# Single replacements in a nanobody directed at a Brevibacillus (2Fe-2S)-binding protein

A proline, set in a surface loop just beyond a strand glutamate, marks the site addressed here on a (2Fe-2S)-binding protein from Brevibacillus. The binder is a 121-residue nanobody, numbered sequentially rather than by an antibody scheme.

Target sequence, possibly one domain of the protein: MGAEQIPVKVKHAGTTEEILVRRGENLLMAMVDAGLPVAYHCTTGKCTTCRLRMEIPAGSAALPCDTERYRLGEQAIAQGIRLACRVFVEGPMQVDLELSY

Starting nanobody: QVQLQESGGGLVQPGGSLRLSCAASGRTISGISMSWFRQAPGKEREFVAVAFSSGDNAFYADSVQGRFTVSRDDAKNTVYLQMNSLKPEDTAVYYCAISIPSLTGLAENYWGQGTQVTVSA

Computed backbone of the complex, before any changes:
């Protein structure tokens, strides 16, 4: 609980808000806990309901995992699309809840 | 193939200013975040600032907030770090970095060679 708090900027409804996420926490769960209207049906990456466009700077999260590569495909990943349930926050990043892909 | 080249480092007195540049080649930085990190001797590399792909959208480490400003010029494929009110604690090698998503999964993060900033009386 005294762990490092990392800002995540979330674009929603034409505005940007900032949530604070503990380092290493799951991005999807952090957004759900913050009351943001993020869609999901699973938490393991077996579906693509939590796919969102994100800007993840170097070091702010691990690179896309095998599940993400398989489920999303090369074109979506190259456009910055990730599965929120597979992203664990290590540094500041930006997430867009309004764009569909 | 992406290459990042930092410049603008040097020796400066406490309270002074420096402006670092990071020029990218091999790929446009449009749509991609660009970050600054630094590493002091004997310490782990630490985050300094990030310029997100949209204009004035930036984030700073607490230790530099209010003193450093990151900016970008997408037309020149370059990001800048304006460092004001420098302190001896800012002495480090400064690196710029980008992360490019790729299906290959190899070498997804790209780092520059670094530029030395030394702040001493």
């Amino acid at each position: 609980m005294g762990a490092e708090q990392i800002p995540v900027k979330v674009k929603h409804a034409g505005t940007t808000e900032e949530i604070l996420v503990r380092r290493g926490e799951n991005l999807l769960m952090a957004m759900v806990d913050a009351g943001l209207p993020v869609a999901y049906h699973c938490t393991t990456g077996k579906c693509t309901t939590c796919r969102l466009r994100m800007e993840i700077p170097a070091g702010s999260a691990a690179l896309p995992c095998d599940t993400e590569r398989y489920r999303l495909g090369e074109q979506a990943i190259a456009q910055g699309i990730r599965l929120a349930c597979r992203v664990f926050v290590e540094g500041p990043m930006q997430v867009d809840l309004e764009l569909s892909y | 193939q992406v290459q990042l080249q930092e410049s603008g480092g040097g020796l400066v007195q406490p309270g002074g200013s420096l402006r670092l540049s990071c020029a990218a080649s091999g790929r446009t930085i449009s749509g991609i975040s660009m970050s600054w990190f630094r590493q002091a001797p004997g310490k782990e590399r630490e985050f300094v600032a990030v310029a997100f792909s949209s204009g004035d959208n930036a984030f700073y480490a607490d230790s530099v907030q209010g003193r450093f400003t990151v900016s970008r010029d997408d037309a020149k494929n370059t990001v800048y770090l304006q460092m004001n009110s420098l302190k001896p604690e800012d002495t480090a090698v400064y690196y710029c970095a980008i992360s490019i998503p790729s299906l290959t999964g190899l070498a997804e993060n790209y780092w520059g060679q670094g530029t030395q900033v030394t702040v001493s009386a």

All structures and effects on binding are computed, reflecting how a prediction model rates each interface, and none is measured.

In the starting complex, that proline, target Pro57, lies against binder Ser33, Val50 and Phe52, while neighbouring target Glu55 hydrogen-bonds to binder Ser33 and Ser53. The binder's CDR2 also reaches target Pro7, Lys9 and Pro92 to Gln94. Its CDR3 covers target Ala58, Leu63 and a helical stretch from Arg69 to Ile77. Each candidate carries one replacement in the binder and is compared with the parent, the best design at that point.

## Phenylalanine 52 to isoleucine

When phenylalanine 52 to isoleucine is introduced in CDR2, the predicted complex is weaker. Phe52 rests on target Glu55, Pro57, Met93 and Gln94, whereas the candidate cannot be placed reliably. A short, β-branched side chain may fit this surface poorly despite being hydrophobic. The parent stays.

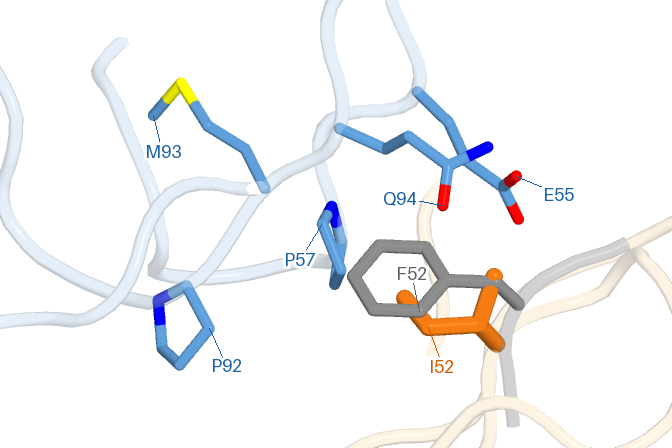
Phenylalanine 52 to isoleucine near target Glu55, Pro57 and Met93, with the old side chain gray, the new one orange and target residues blue. In every panel, a dashed line is a polar contact in that particular model; the discussion ignores those that don't recur across predictions.

## Serine 99 to tryptophan

The model suggests that serine 99 to tryptophan, in CDR3, lowers affinity. Ser99 sits against target Ala58, and with tryptophan no dependable arrangement emerges. The indole probably needs more room than this close approach allows, and serine is kept.

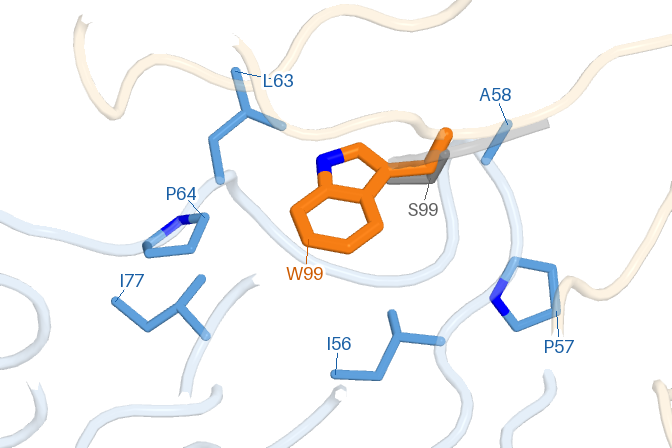
Serine 99 to tryptophan near target Pro57, Ala58 and Leu63.

## Valine 50 to threonine

What valine 50 to threonine produces is weaker predicted binding. Val50, in CDR2, touches target Pro57, but the candidate's docking is uncertain. Threonine has almost the same shape, so the likely cost is a hydroxyl facing the nonpolar proline ring. Valine remains.

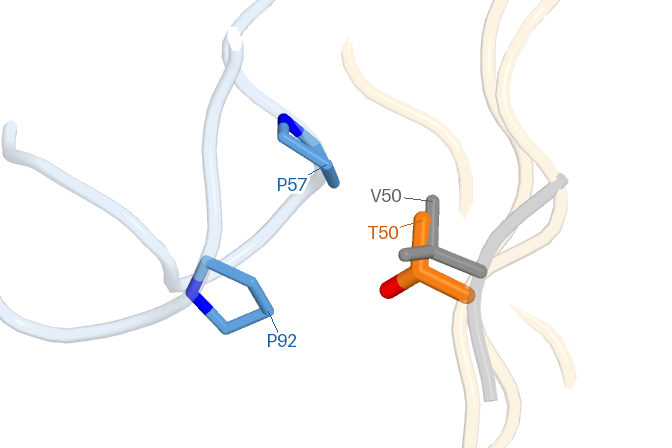
Valine 50 to threonine near target Pro57 and Pro92.

## Phenylalanine 52 to methionine

Judged against the parent, the phenylalanine 52 to methionine candidate has a far firmer predicted hold. Met52 keeps the contacts with target Glu55, Pro57 and Met93 and gives up Gln94. Its flexible, unbranched chain may settle around the proline better than a rigid ring or a branched isoleucine. This candidate becomes the parent.

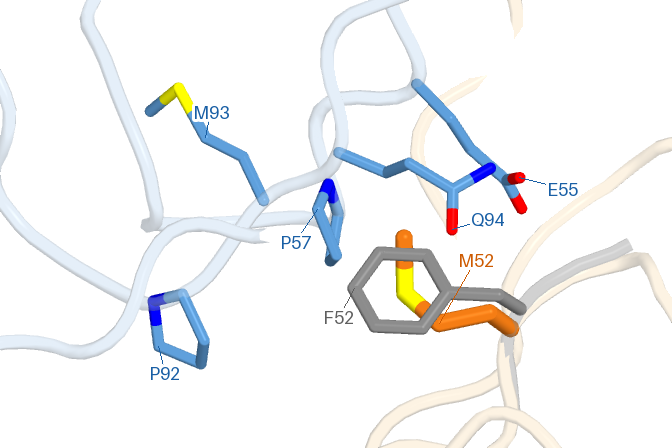
Phenylalanine 52 to methionine near target Glu55, Pro57, Met93 and Gln94.

## Serine 54 to methionine

With serine 54 to methionine, computed affinity falls. Ser54, in CDR2, has no lasting target contact; Met54 lies against target Glu55 and Gln94 and hydrogen-bonds to both through its backbone. Binder Asn57 and Phe59 also gain packing on Gln94, but Asn57 loses its hydrogen bond to target Lys9. The added contacts may come at the price of a shifted loop. The replacement is dropped.

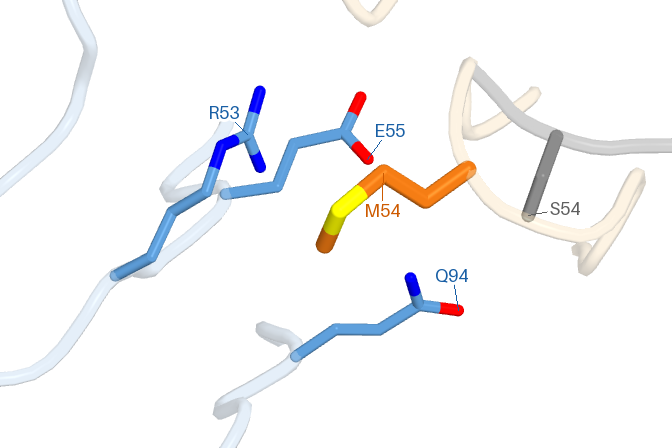
Serine 54 to methionine near target Arg53, Glu55 and Gln94.

## Leucine 106 to tyrosine

When leucine 106 to tyrosine is introduced in CDR3, the modelled complex is about as tight as before. Both side chains lean on target Arg69, and the phenol finds no additional partner. The position appears tolerant of either bulky residue, and leucine stays.

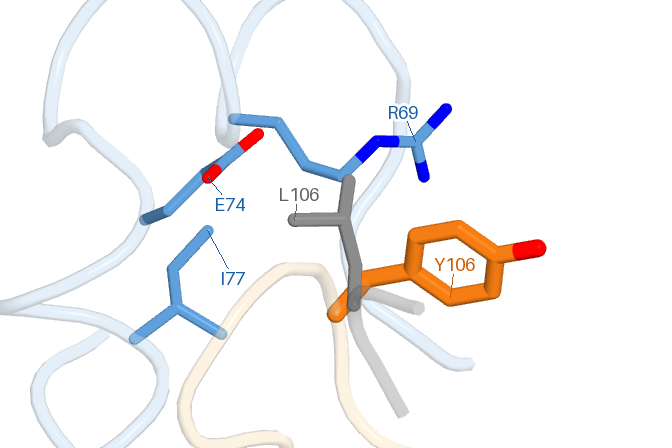
Leucine 106 to tyrosine near target Arg69, Glu74 and Ile77.

## Serine 53 to arginine

The model suggests that serine 53 to arginine, in CDR2, leaves affinity lower. Ser53 hydrogen-bonds to target Glu55 through both backbone and hydroxyl. Arg53 keeps the backbone bond and adds packing and a salt bridge. Binder Ser33 trades packing on Glu55 for a hydrogen bond, binder Ser35 bonds to the backbone of target Ala58, and binder Phe37 meets target Gly59. A long, mobile cation seemingly cannot substitute for the compact hydroxyl, so serine is retained.

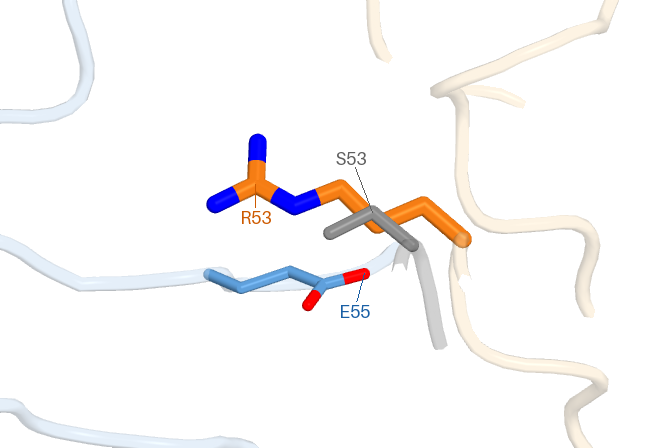
Serine 53 to arginine beside target Glu55.

## Serine 53 to asparagine

Serine 53 to asparagine produces much weaker predicted binding. Only the backbone hydrogen bond from this position to target Glu55 survives, while binder Ser33, Ser35 and Phe37 change as they do with arginine. The amide apparently misses the carboxylate and offers no salt bridge in compensation. The parent is unchanged.

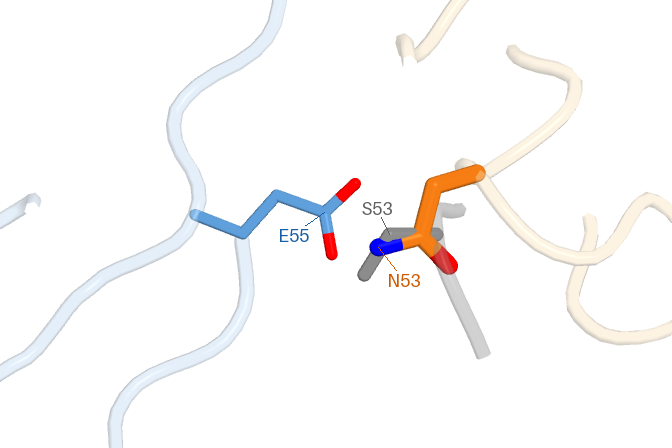
Serine 53 to asparagine beside target Glu55.

## Serine 33 to phenylalanine

Compared with the parent, the serine 33 to phenylalanine candidate has a far looser modelled hold. Ser33, in CDR1, nestles against target Glu55 and Pro57, with a backbone hydrogen bond to the former. The candidate has no well-defined binding position, plausibly because the ring crowds this junction, and it is set aside.

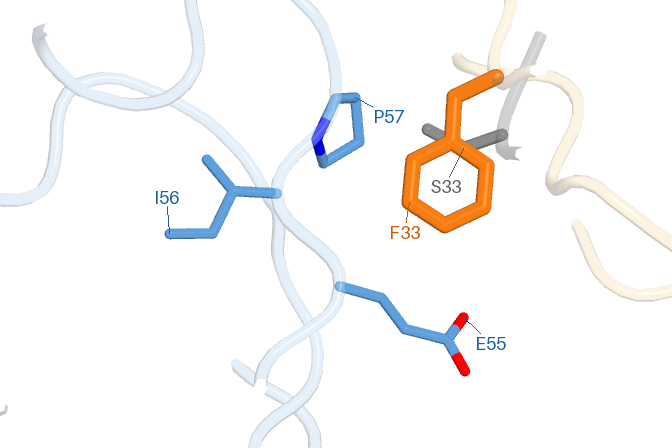
Serine 33 to phenylalanine near target Glu55, Ile56 and Pro57.

## Methionine 52 to asparagine

With methionine 52 to asparagine, predicted affinity falls sharply. Met52 covers target Glu55, Pro57 and Met93, and no trustworthy complex is obtained without it here. Alongside the isoleucine and phenylalanine results, this suggests a need for nonpolar character, reach and flexibility together. Methionine stays.

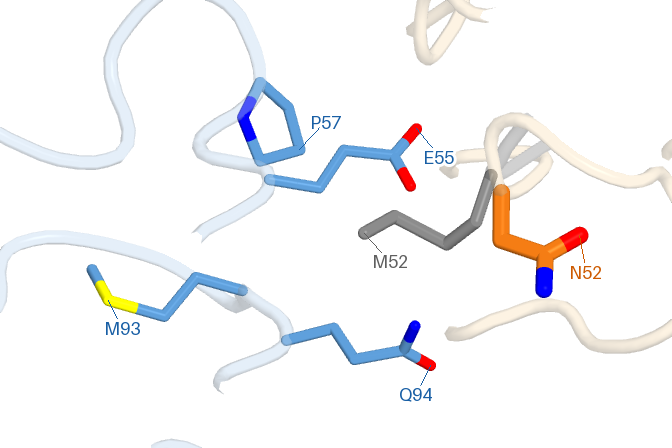
Methionine 52 to asparagine, laid onto the parent's pose, near target Glu55, Pro57 and Met93.

## Phenylalanine 59 to histidine

When phenylalanine 59 to histidine is introduced in CDR2, the computed complex is weaker. Both rings touch target Pro7, Lys9 and Pro92, so the contacts alone do not explain the loss. The smaller, more polar imidazole may be a poorer partner for two prolines. Phenylalanine is kept.

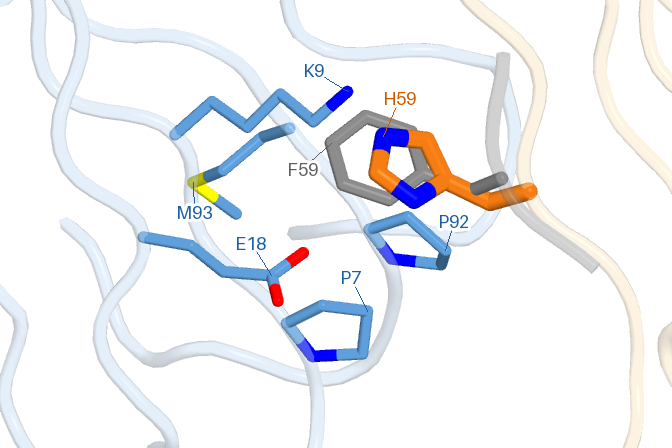
Phenylalanine 59 to histidine near target Pro7, Lys9 and Pro92.

## Serine 53 to alanine

The model suggests that serine 53 to alanine leaves affinity far lower. Alanine lacks the hydroxyl that bonds to target Glu55, and the candidate's placement becomes unreliable. Since a small side chain fails alongside two larger ones, the hydroxyl itself is probably what matters. Serine remains.

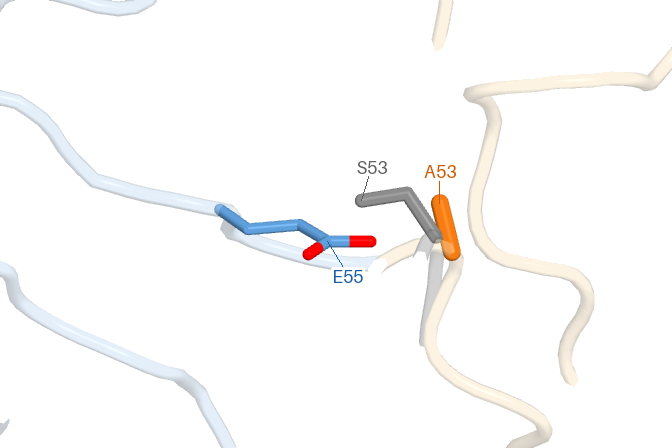
Serine 53 to alanine beside target Glu55.

## Serine 35 to threonine

What serine 35 to threonine produces is essentially unaltered predicted binding. Either residue at this CDR1 position only grazes target Pro57 and Ala58. The extra methyl seems to be accommodated without being used, and the parent stands.

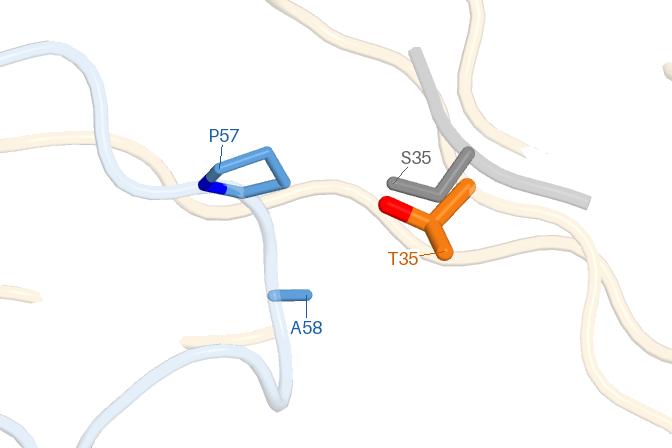
Serine 35 to threonine near target Pro57 and Ala58.

## Phenylalanine 59 to tryptophan

Judged against the parent, the phenylalanine 59 to tryptophan candidate has a looser predicted hold. Trp59 retains target Pro7, Lys9 and Pro92 and extends to Met93 and Gln94. The wider footprint does not help, perhaps because the larger ring sits less comfortably against the prolines. It is not carried forward.

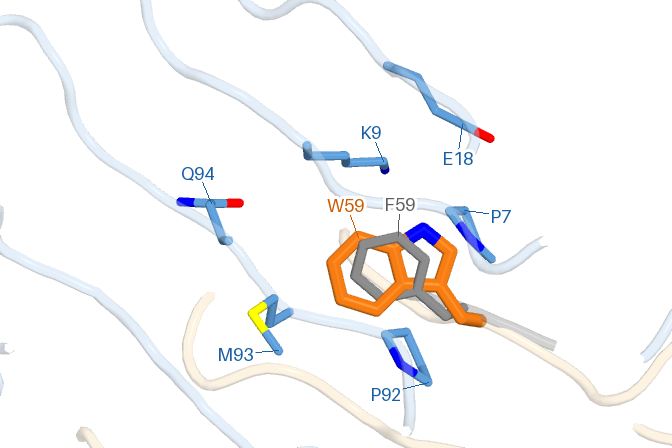
Phenylalanine 59 to tryptophan near target Pro7, Lys9, Pro92, Met93 and Gln94.

## Alanine 107 to leucine

With alanine 107 to leucine, in CDR3, computed affinity rises. Ala107 reaches only target Pro64, whereas Leu107 also engages Leu63 and Ile77, probably filling a hydrophobic patch between loop and helix. Binder Ser35 gains a bond to the target Ala58 backbone and binder Phe37 meets target Gly59, though both contacts also occur in less favored candidates. This candidate becomes the parent.

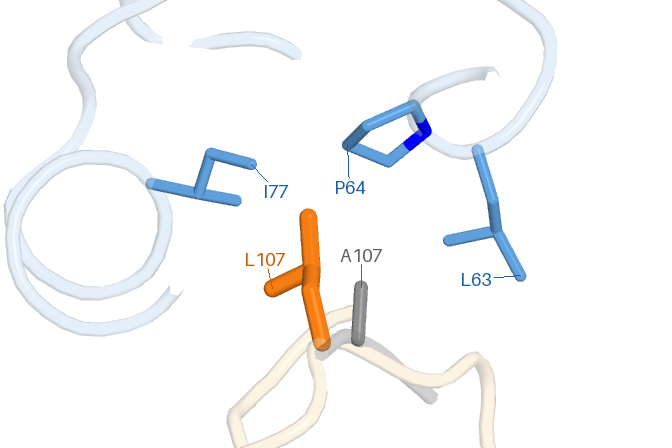
Alanine 107 to leucine near target Leu63, Pro64 and Ile77.

## Isoleucine 100 to alanine

When isoleucine 100 to alanine is introduced in CDR3, the predicted complex is tighter. Neither residue touches the target consistently, and the newly acquired contacts of binder Ser35 and Phe37 disappear. The contacts do not account for the gain; an effect on loop conformation is possible. Ala100 is carried forward in the new parent.

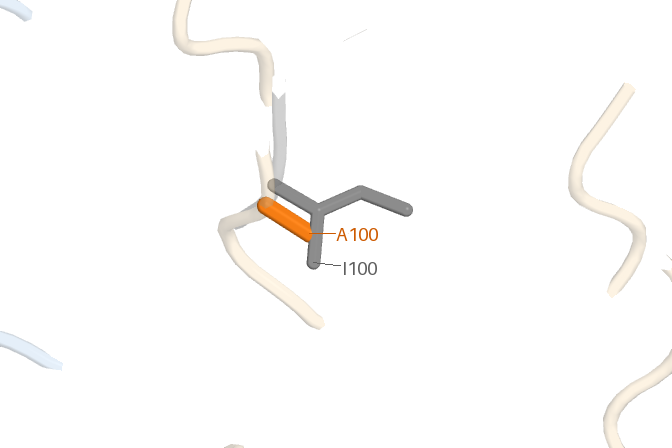
Isoleucine 100 to alanine, with no target residue close enough to be drawn.

## Asparagine 57 to serine

The model suggests that asparagine 57 to serine, in CDR2, leaves affinity about where it was. Binder Asn57 hydrogen-bonds to target Lys9 and Gln94, which the shorter serine hardly reaches. These bonds therefore seem to contribute little, making the lost Lys9 bond a doubtful explanation for the Met54 result. Asparagine stays.

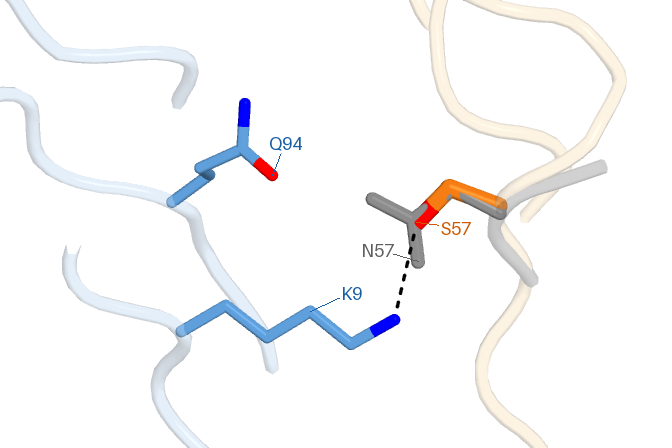
Asparagine 57 to serine near target Lys9 and Gln94.

## Phenylalanine 59 to valine

Phenylalanine 59 to valine produces weaker modelled binding. Val59 keeps target Pro7 and Pro92 but no longer reaches Lys9. Binder Ser33, Phe37 and Asn57 lose contacts with target Glu55, Ala58 and Gln94, respectively. The Ser35 bond to Ala58 and the Phe37 contact with Gly59 return, and binder Glu44 forms a salt bridge with target Arg23. Valine may underfill the site and let the nanobody shift, and the parent is retained.

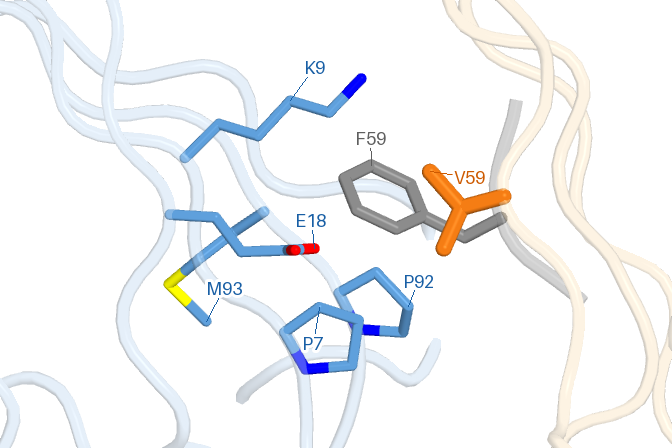
Phenylalanine 59 to valine near target Pro7, Lys9 and Pro92.

## The resulting design and the preferences of the site

The best design combines phenylalanine 52 to methionine, alanine 107 to leucine and isoleucine 100 to alanine. Its interface is confidently modelled, and its predicted binding is far better than that of the starting nanobody.

Final nanobody: QVQLQESGGGLVQPGGSLRLSCAASGRTISGISMSWFRQAPGKEREFVAVAMSSGDNAFYADSVQGRFTVSRDDAKNTVYLQMNSLKPEDTAVYYCAISAPSLTGLLENYWGQGTQVTVSA

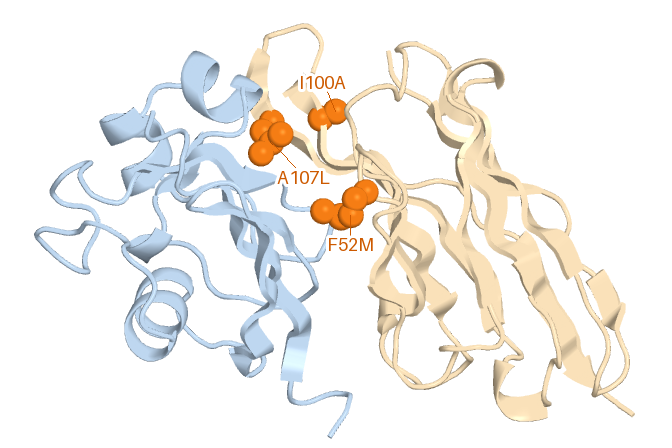
The whole final complex, with the target pale blue, the binder pale orange and side chains that differ from the start as orange spheres.

The predictions favor a close fit around target Glu55 and Pro57. Binder Ser53 supplies a hydroxyl and a backbone hydrogen bond to the glutamate, while Val50 and the flexible Met52 give the proline nonpolar cover. Serine suits binder positions 33 and 99, where space appears limited.

On one flank, target Pro7, Lys9 and Pro92 favor a medium-sized nonpolar ring, binder Phe59, over histidine, tryptophan or valine. On the other, target Leu63, Pro64 and Ile77 favor a larger aliphatic side chain, binder Leu107, over alanine. Alanine is preferred to isoleucine at binder position 100, apparently indirectly, and positions 35, 57 and 106 tolerate the one alternative tried at each.

The predictions argue against polar side chains at binder positions 50 and 52, large rings at 33 and 99, and loss of the hydroxyl at 53. Nor do they reward contacts for their own sake: Met54, Arg53 and Trp59 all add interactions, yet each lowers predicted affinity.